The target is the putative pterin-4-alpha-carbinolamine dehydratase of Litorimonas taeanensis.

Target sequence: METLNPKDVAQDLDGWTGGDDFITKVFRFDDFAQAFGWMTQIAIIADKMDHHPEWFNVYNRVDVTLTTHDAGGVTEKDVTLAKAMEKAAT

Starting nanobody, numbered sequentially along the chain: EVQLVESGGGLVQPGGSLRLSCVGSGRTVSVNPTGWYRQAPGQEPEFLARIFISGATSYADSVKGRFTISRDLAKSTVYLQMDYLKPEDTAVYYCNAYIVRTQTNAWGQGTQVTVSS

In silico complex, binder last:
């Protein structure tokens, strides 16, 4: 599976940052219900893709890290999930 | 305030082993990707290994099979077990946490590893 340059990937996505082997973004919502509702929408997509984020939620904030462990870096699966996260947050 | 403190560096003969430790303050290790980098004089820092909040690990090709990252969340500590050390592994080893909430890197002070016959 082909890995992508995380910094290049992050440049094409608003608010994402690229590390050496991952991309990350902090999502913020109005309250817990909005944050958790968004997470539920993403969980359905992630389950269908069989590709899941590493994330942490406190109240209205969701800290997201995406990487493809089997590939040892960022792949198109991470980009697809990141775009779904953005679309659902709009 | 995020703090990362490395320990365990030293002088070792080629073929030897060392285990580095990195103690992180508060919830740093449990909620952020945490890992190890090294820097030899005159070179850019090199990524070695990372452990994600899930416990999944990632390694640079240069150290796969020789280095193992692990953690003990109860002690807020990340470890780097380094086996079959070579003179080329001589460097300052840094603990790193990517603080996702602020999208910034936190670094420890570094610990010197010298592999010399």
């Amino acid at each position: 599976m082909e890995t992508l340059n995380p910094k290049d990937v992050a440049q094409d996505l608003d608010g994402w940052t690229g590390g050496d082997d991952f991309i990350t973004k902090v999502f913020r919502f109005d309250d817990f219900a909005q944050a958790f509702g968004w997470m539920t929408q993403i969980a359905i997509i992630a389950d269908k893709m069989d590709h899941h984020p590493e994330w942490f939620n406190v109240y209205n904030r969701v800290d997201v890290t995406l990487t493809t462990h089997d590939a040892g870096g960022v792949t198109e699966k991470d980009v697809t999930l990141a775009k779904a996260m953005e679309k659902a947050a709009t | 305030e995020v703090q990362l403190v490395e320990s365990g560096g030293g002088l070792v003969q080629p073929g030897g082993s060392l285990r580095l430790s990195c103690v992180g303050s508060g919830r740093t290790v449990s909620v952020n990707p945490t890992g190890w980098y090294r820097q030899a004089p005159g070179q850019e820092p090199e990524f070695l290994a990372r452990i994600f909040i899930s416990g999944a690990t990632s390694y640079a090709d240069s150290v796969k099979g020789r280095f193992t990252i692990s953690r003990d969340l109860a002690k807020s500590t990340v470890y780097l077990q380094m086996d079959y050390l070579k003179p080329e592994d001589t460097a300052v080893y840094y603990c790193n946490a990517y603080i996702v909430r602020t999208q910034t890197n936190a670094w420890g002070q570094g610990t010197q590893v010298t592999v010399s016959s």

All structures here are models, and each change's effect on binding is computed rather than measured.

## Variant 1: P33T/V100Y

P33T/V100Y is predicted to destabilize the complex severely. In the starting nanobody, P33 of CDR1 only grazes target T65, while V100 of CDR3 rests on target strand residues T24 and D63. The variant has no reliable binding pose, so its contacts are unknown. Tyrosine may be too large for the valine's place, but losing proline could also loosen CDR1. The parent sequence stays.

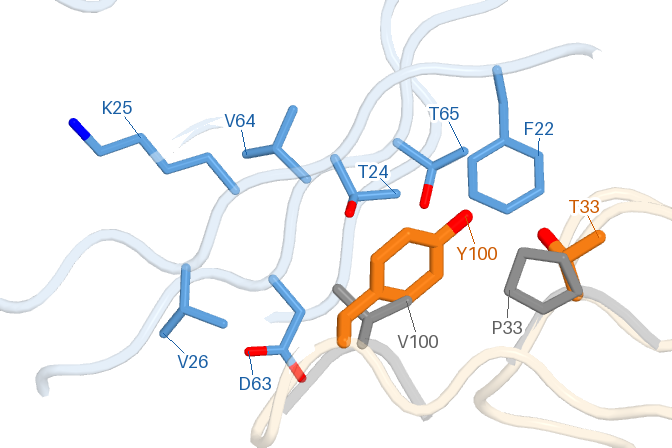
V100Y and P33T, overlaid on the parent's pose near target T24, D63 and T65, with old side chains gray, new ones orange and target residues blue. The close-ups each come from a single predicted structure, whose polar contacts are dashed; only those that persist from model to model count as bonds in the text.

## Variant 2: I53K/Y98S

With I53K/Y98S, predicted affinity falls sharply. The parent's I53, in CDR2, lies against target E54 and shares a backbone hydrogen bond with it, while Y98, in CDR3, covers target T17, F22 and T24. Lysine might seem a good partner for glutamate, yet no dependable pose emerges. Serine cannot cover a surface as a ring does, which may contribute. Neither change is kept.

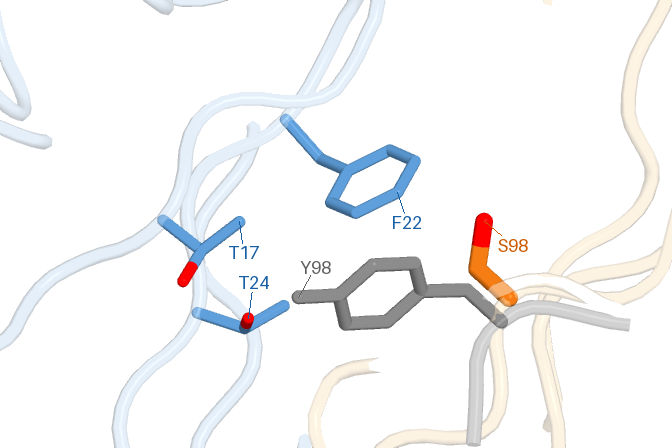
Y98S beside target T17, F22 and T24.

## Variant 3: F52I/S54K

F52I/S54K brings a large fall in predicted affinity. Binder F52 is central to the CDR2 contact, touching target F22, E54, T65, T67 and H69, and binder S54 hydrogen-bonds to target E54. The model cannot place the variant with confidence. Isoleucine lacks the broad aromatic face and lysine lacks the short hydroxyl, so either could be responsible. Both are dropped.

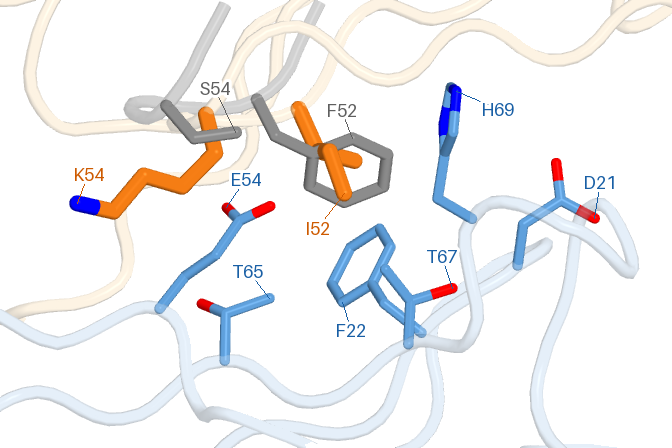
F52I and S54K with target F22, E54, T65, T67 and H69.

## Variant 4: R27K/R50L

R27K/R50L is predicted to destabilize the complex greatly. R27 of CDR1 hardly reaches target F56, but R50 of CDR2 forms salt bridges with target loop residues D20 and D21 and leans on F22. Leucine cannot pair with those acids. That is the likelier cause, although the changes come together and the variant's pose is uncertain. The parent sequence is retained.

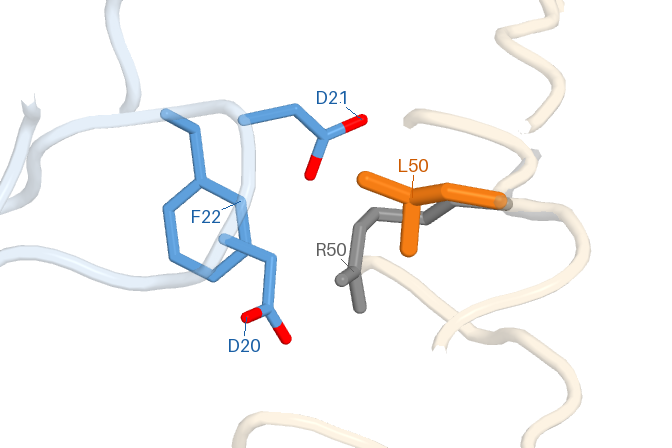
R50L, overlaid on the parent's pose, with target D20, D21 and F22.

## Variant 5: A56R/Y98H

Predicted affinity rises with A56R/Y98H. In CDR2, the new arginine lies against target H69, as alanine did. H98 gives up tyrosine's contact with target T17, stays on F22 and T24, and adds a hydrogen bond to T24. Elsewhere, binder S54 stops packing against target E54.

Histidine plausibly suits this patch because it offers a flat ring to the phenylalanine and a polar nitrogen to the threonine. Neither change can be credited alone, and both enter the parent sequence.

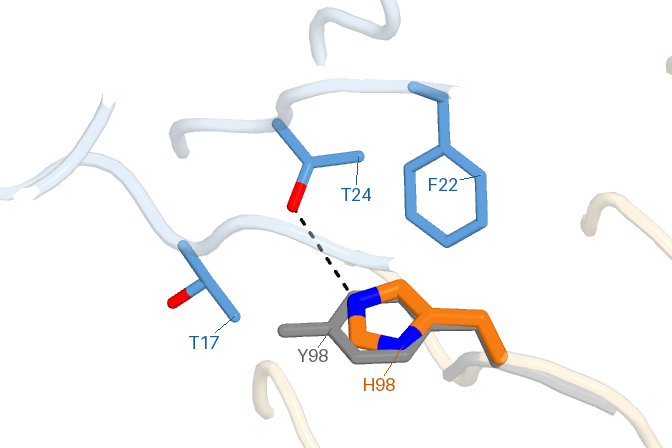
Y98H against target T17, F22 and T24.

## Variant 6: R27F/R101D

R27F/R101D is predicted to destabilize the complex. In the parent, R101 of CDR3 sits against target R61, bringing like charges together, and aspartate replaces this with a salt bridge. However, binder F27 finds no lasting contact, I53 leaves target W55, and target T24 loses both its hydrogen bond from H98 and its packing with V100. These losses may outweigh the new charge pair, so judge a change by the whole interface. The variant is set aside.

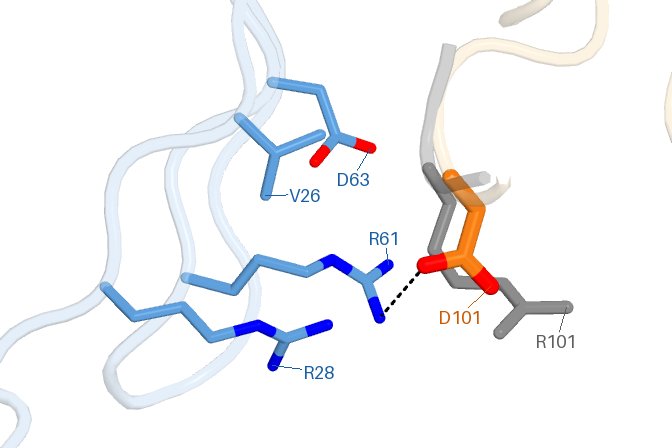
R101D near target V26, R28, R61 and D63.

## Variant 7: R50I

R50I alone makes predicted affinity fall steeply. In the current parent, R50 rests on target D21 and F22 and forms a salt bridge with D21. With isoleucine, no reliable pose is found. This single change isolates the position and agrees with the leucine variant: a hydrophobic side chain apparently cannot replace a long, positive one beside this acidic loop. R50 stays.

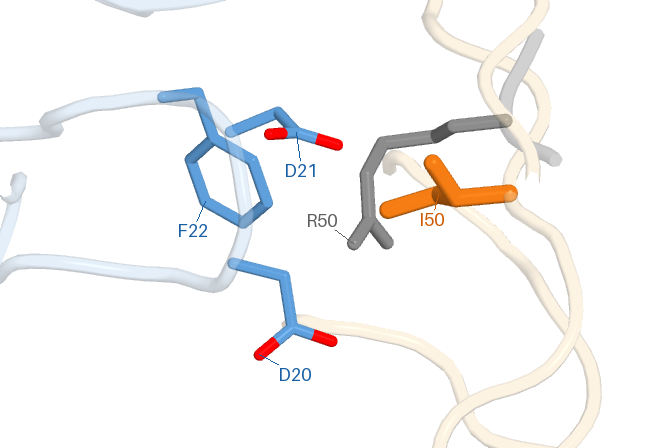
R50I beside target D20, D21 and F22.

## Variant 8: S54R/T57L

For S54R/T57L, the prediction is a strongly destabilized complex. Binder S54 has side-chain and backbone hydrogen bonding with target E54, whereas T57, also in CDR2, only brushes target H69. The new pose is too uncertain to interpret. As with lysine earlier, a long cation may fit poorly where serine approaches the glutamate closely, though leucine could contribute. Neither is adopted.

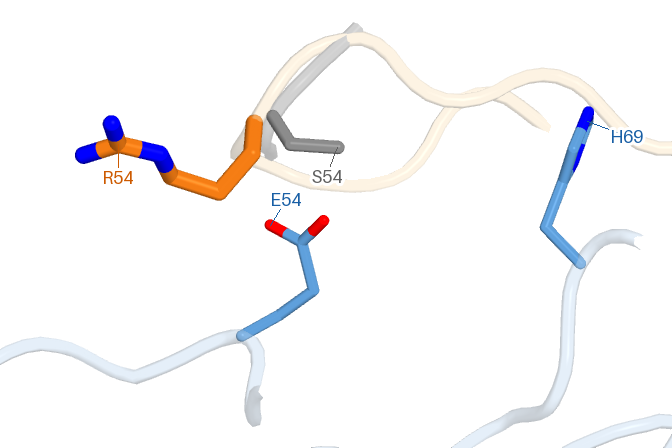
S54R with target E54 and H69.

## Variant 9: R56H/Q103Y

Predicted affinity falls heavily with R56H/Q103Y. The parent's R56 lies on target H69, and Q103, in CDR3, hydrogen-bonds to target T17 and the backbone of T24. No trustworthy pose remains. Glutamine's slender amide can both donate and accept hydrogen bonds, in a geometry that tyrosine probably cannot copy. Shortening residue 56 may also matter. The parent sequence is unchanged.

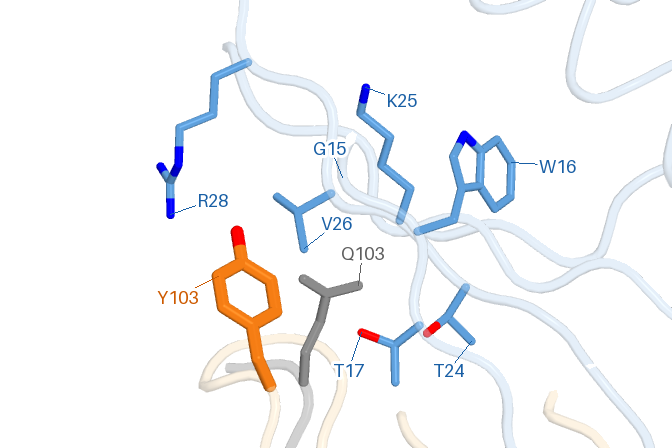
Q103Y, overlaid on the parent's pose, near target G15, T17, T24 and V26.

## Variant 10: F52V

F52V is predicted to destabilize the complex markedly. The phenylalanine spans target F22, E54, T65, T67 and H69, and with valine the nanobody cannot be positioned reliably. Here the effect belongs to one change. Taken with the isoleucine variant, it suggests that hydrophobicity is not enough and that this site needs the ring's size and flatness. F52 is retained.

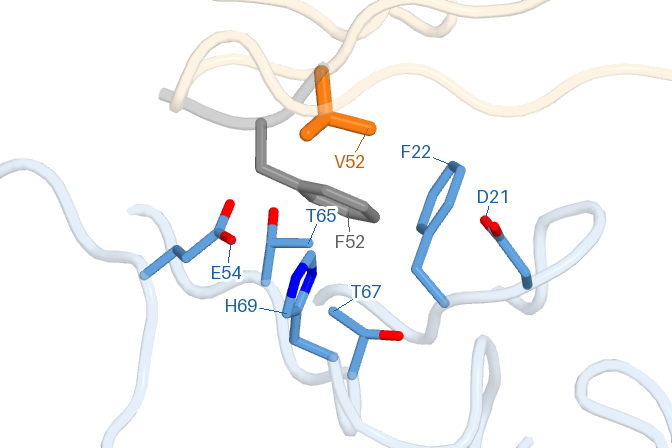
F52V among target F22, E54, T65, T67 and H69.

## Variant 11: V31I

V31I is predicted to stabilize the complex. This CDR1 residue packs against target strand residue F56 both before and after, and binder S54 regains its packing on target E54. Isoleucine keeps valine's beta branch and adds one carbon, which probably gives a closer fit to the aromatic ring. I31 joins the parent sequence.

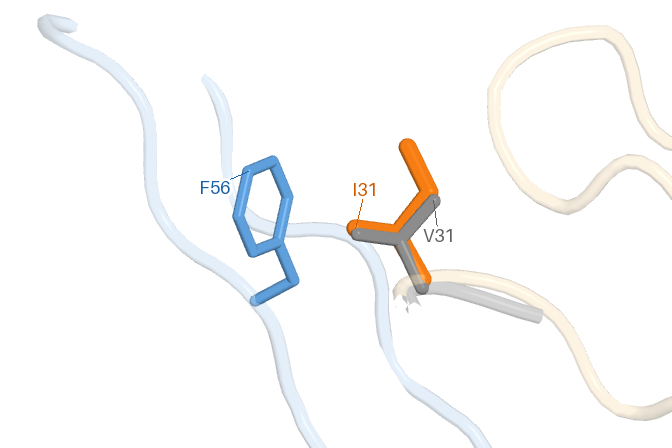
V31I against target F56.

## Variant 12: I31L/R101Y

With I31L/R101Y, predicted affinity falls. Binder L31 still meets target F56, and Y101 rests on target R61 without arginine's like charge. Yet binder S54 again loses its packing on target E54, and Q103 loses a hydrogen bond to the backbone of target G15. Leucine's different branching or tyrosine's bulk may shift the loops, but the two effects cannot be separated. Both changes are discarded.

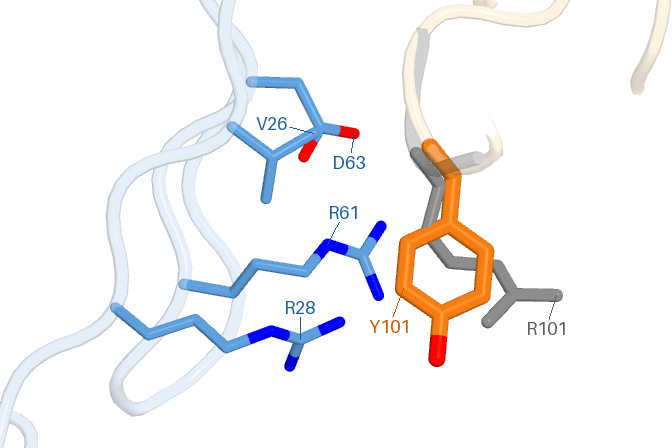
R101Y near target V26, R28, R61 and D63.

## Variant 13: S54H/Q103W

A large fall in predicted affinity follows S54H/Q103W. In the parent, S54 hydrogen-bonds to target E54, while Q103 bonds to target T17 and the backbones of G15 and T24. The variant yields no credible pose. Each change puts a rigid ring in place of a slimmer polar group, and crowding would fit the earlier results at both positions, though neither is tested alone. The parent sequence stands.

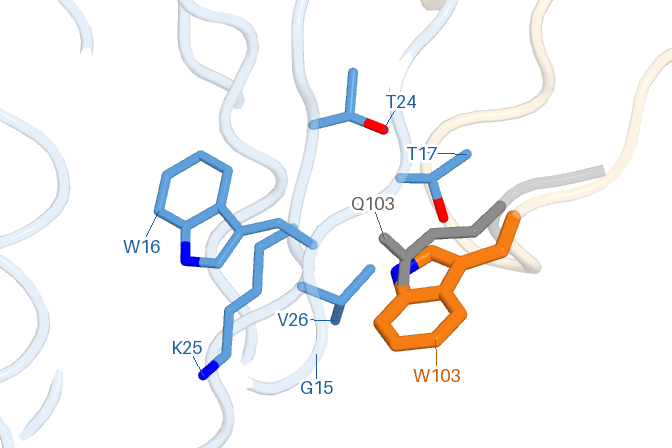
Q103W, overlaid on the parent's pose, beside target G15, T17, T24 and V26.

## Variant 14: S58I/H98E

S58I/H98E is predicted to destabilize the complex profoundly. S58, in CDR2, hydrogen-bonds to target D21, which isoleucine's side chain cannot do. Glutamate removes the H98 ring from target F22 and T24 and brings negative charge toward an already acidic surface. Either could explain the result, and the pose is too doubtful to distinguish them. Neither is carried forward.

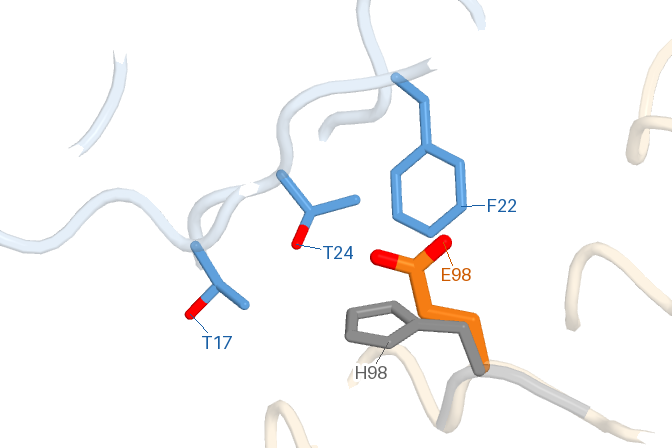
H98E, overlaid on the parent's pose, with target T17, F22 and T24.

## Variant 15: S58R/R101A

Predicted affinity rises with S58R/R101A. Where serine only hydrogen-bonded to target D21, R58 forms a salt bridge with it. The arginine also lies along target D21 and G72 and hydrogen-bonds to their backbones, as well as to T67 and H69. A101 removes the like charge beside target R61 and only skims that region.

Elsewhere, binder R56 gains a salt bridge with target D70, and Q103 gains packing and a backbone hydrogen bond at target V26. Binder F47 leaves target D20, and R50 stops packing on D21. Better charge matching at both sites is a reasonable explanation, with the shares unknown. Both changes enter the parent sequence.

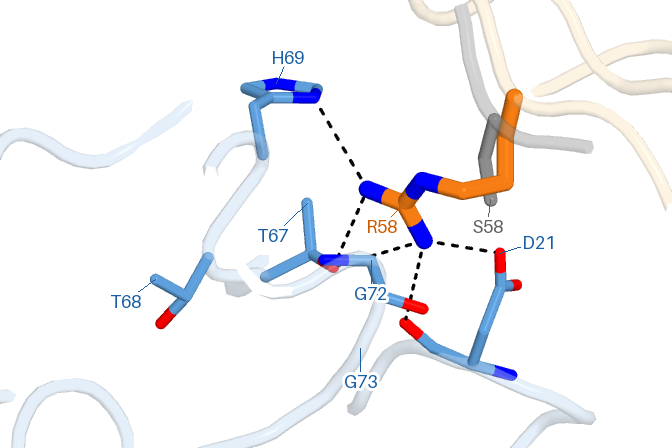
S58R among target D21, T67, H69 and G72.

## Variant 16: V100Y/A101H

V100Y/A101H makes predicted affinity fall sharply. Binder Y100 keeps valine's contacts with target T24 and D63, extends to V64 and T65, and hydrogen-bonds to T65. H101 only grazes target R28 and R61. Meanwhile, binder R56 loses its salt bridge with target D70, and Q103 loses its hydrogen bonds to the backbones of target G15 and T24. The added bulk may push the nanobody out of register, consistent with the earlier variant containing V100Y. The changes are not kept.

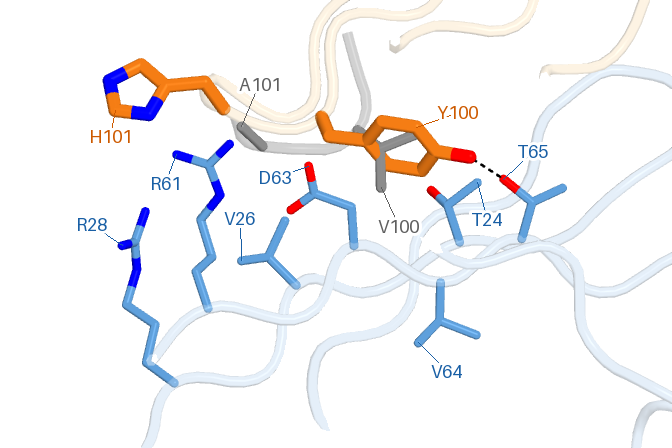
V100Y and A101H with target T24, R28, R61, D63, V64 and T65.

## What the target asks of a binder

The best design is variant 15, which carries V31I/A56R/S58R/Y98H/R101A. Its predicted affinity is far above that of the starting nanobody, and its interface is modelled with confidence.

Final sequence: EVQLVESGGGLVQPGGSLRLSCVGSGRTVSINPTGWYRQAPGQEPEFLARIFISGRTRYADSVKGRFTISRDLAKSTVYLQMDYLKPEDTAVYYCNAHIVATQTNAWGQGTQVTVSS

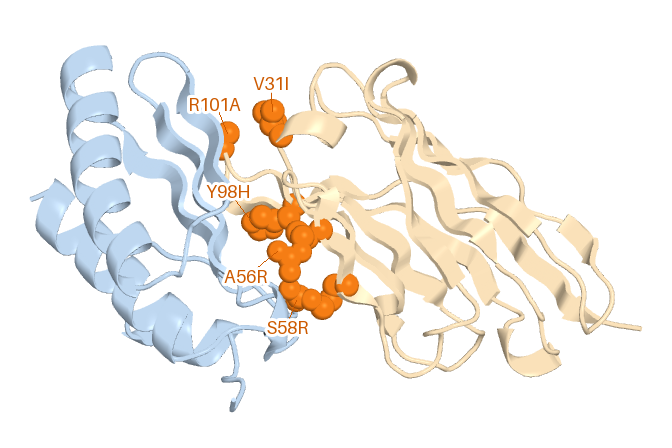
The final complex, with the target pale blue, the binder pale orange and side chains that differ from the start as orange spheres.

The predictions favor positive charge in CDR2 facing the target's aspartates: R50 at D20 and D21, R58 at D21, and R56 at D70. Framework Y37 adds a hydrogen bond to target D20. They also favor the aromatic F52 across target F22, T65 and T67, and isoleucine at binder position 31 against target F56. Of these, only positions 31, 50 and 52 are tested singly.

Elsewhere, the preferred side chains appear to be modest in size. Binder I53 and S54 hold target E54, H98 offers a polar ring to target F22 and T24, V100 fits against target T24 and D63, and Q103 bonds to the target backbone at G15, T24 and V26. Alanine is sufficient at binder position 101, beside target R61.

The predictions argue against hydrophobic replacements for R50 and smaller aliphatic ones for F52. More tentatively, since the evidence comes from paired changes, avoid bulk at binder positions 54, 100, 101 and 103, and the loss of the ring at 98. A new contact seems worth having only when the main existing ones survive.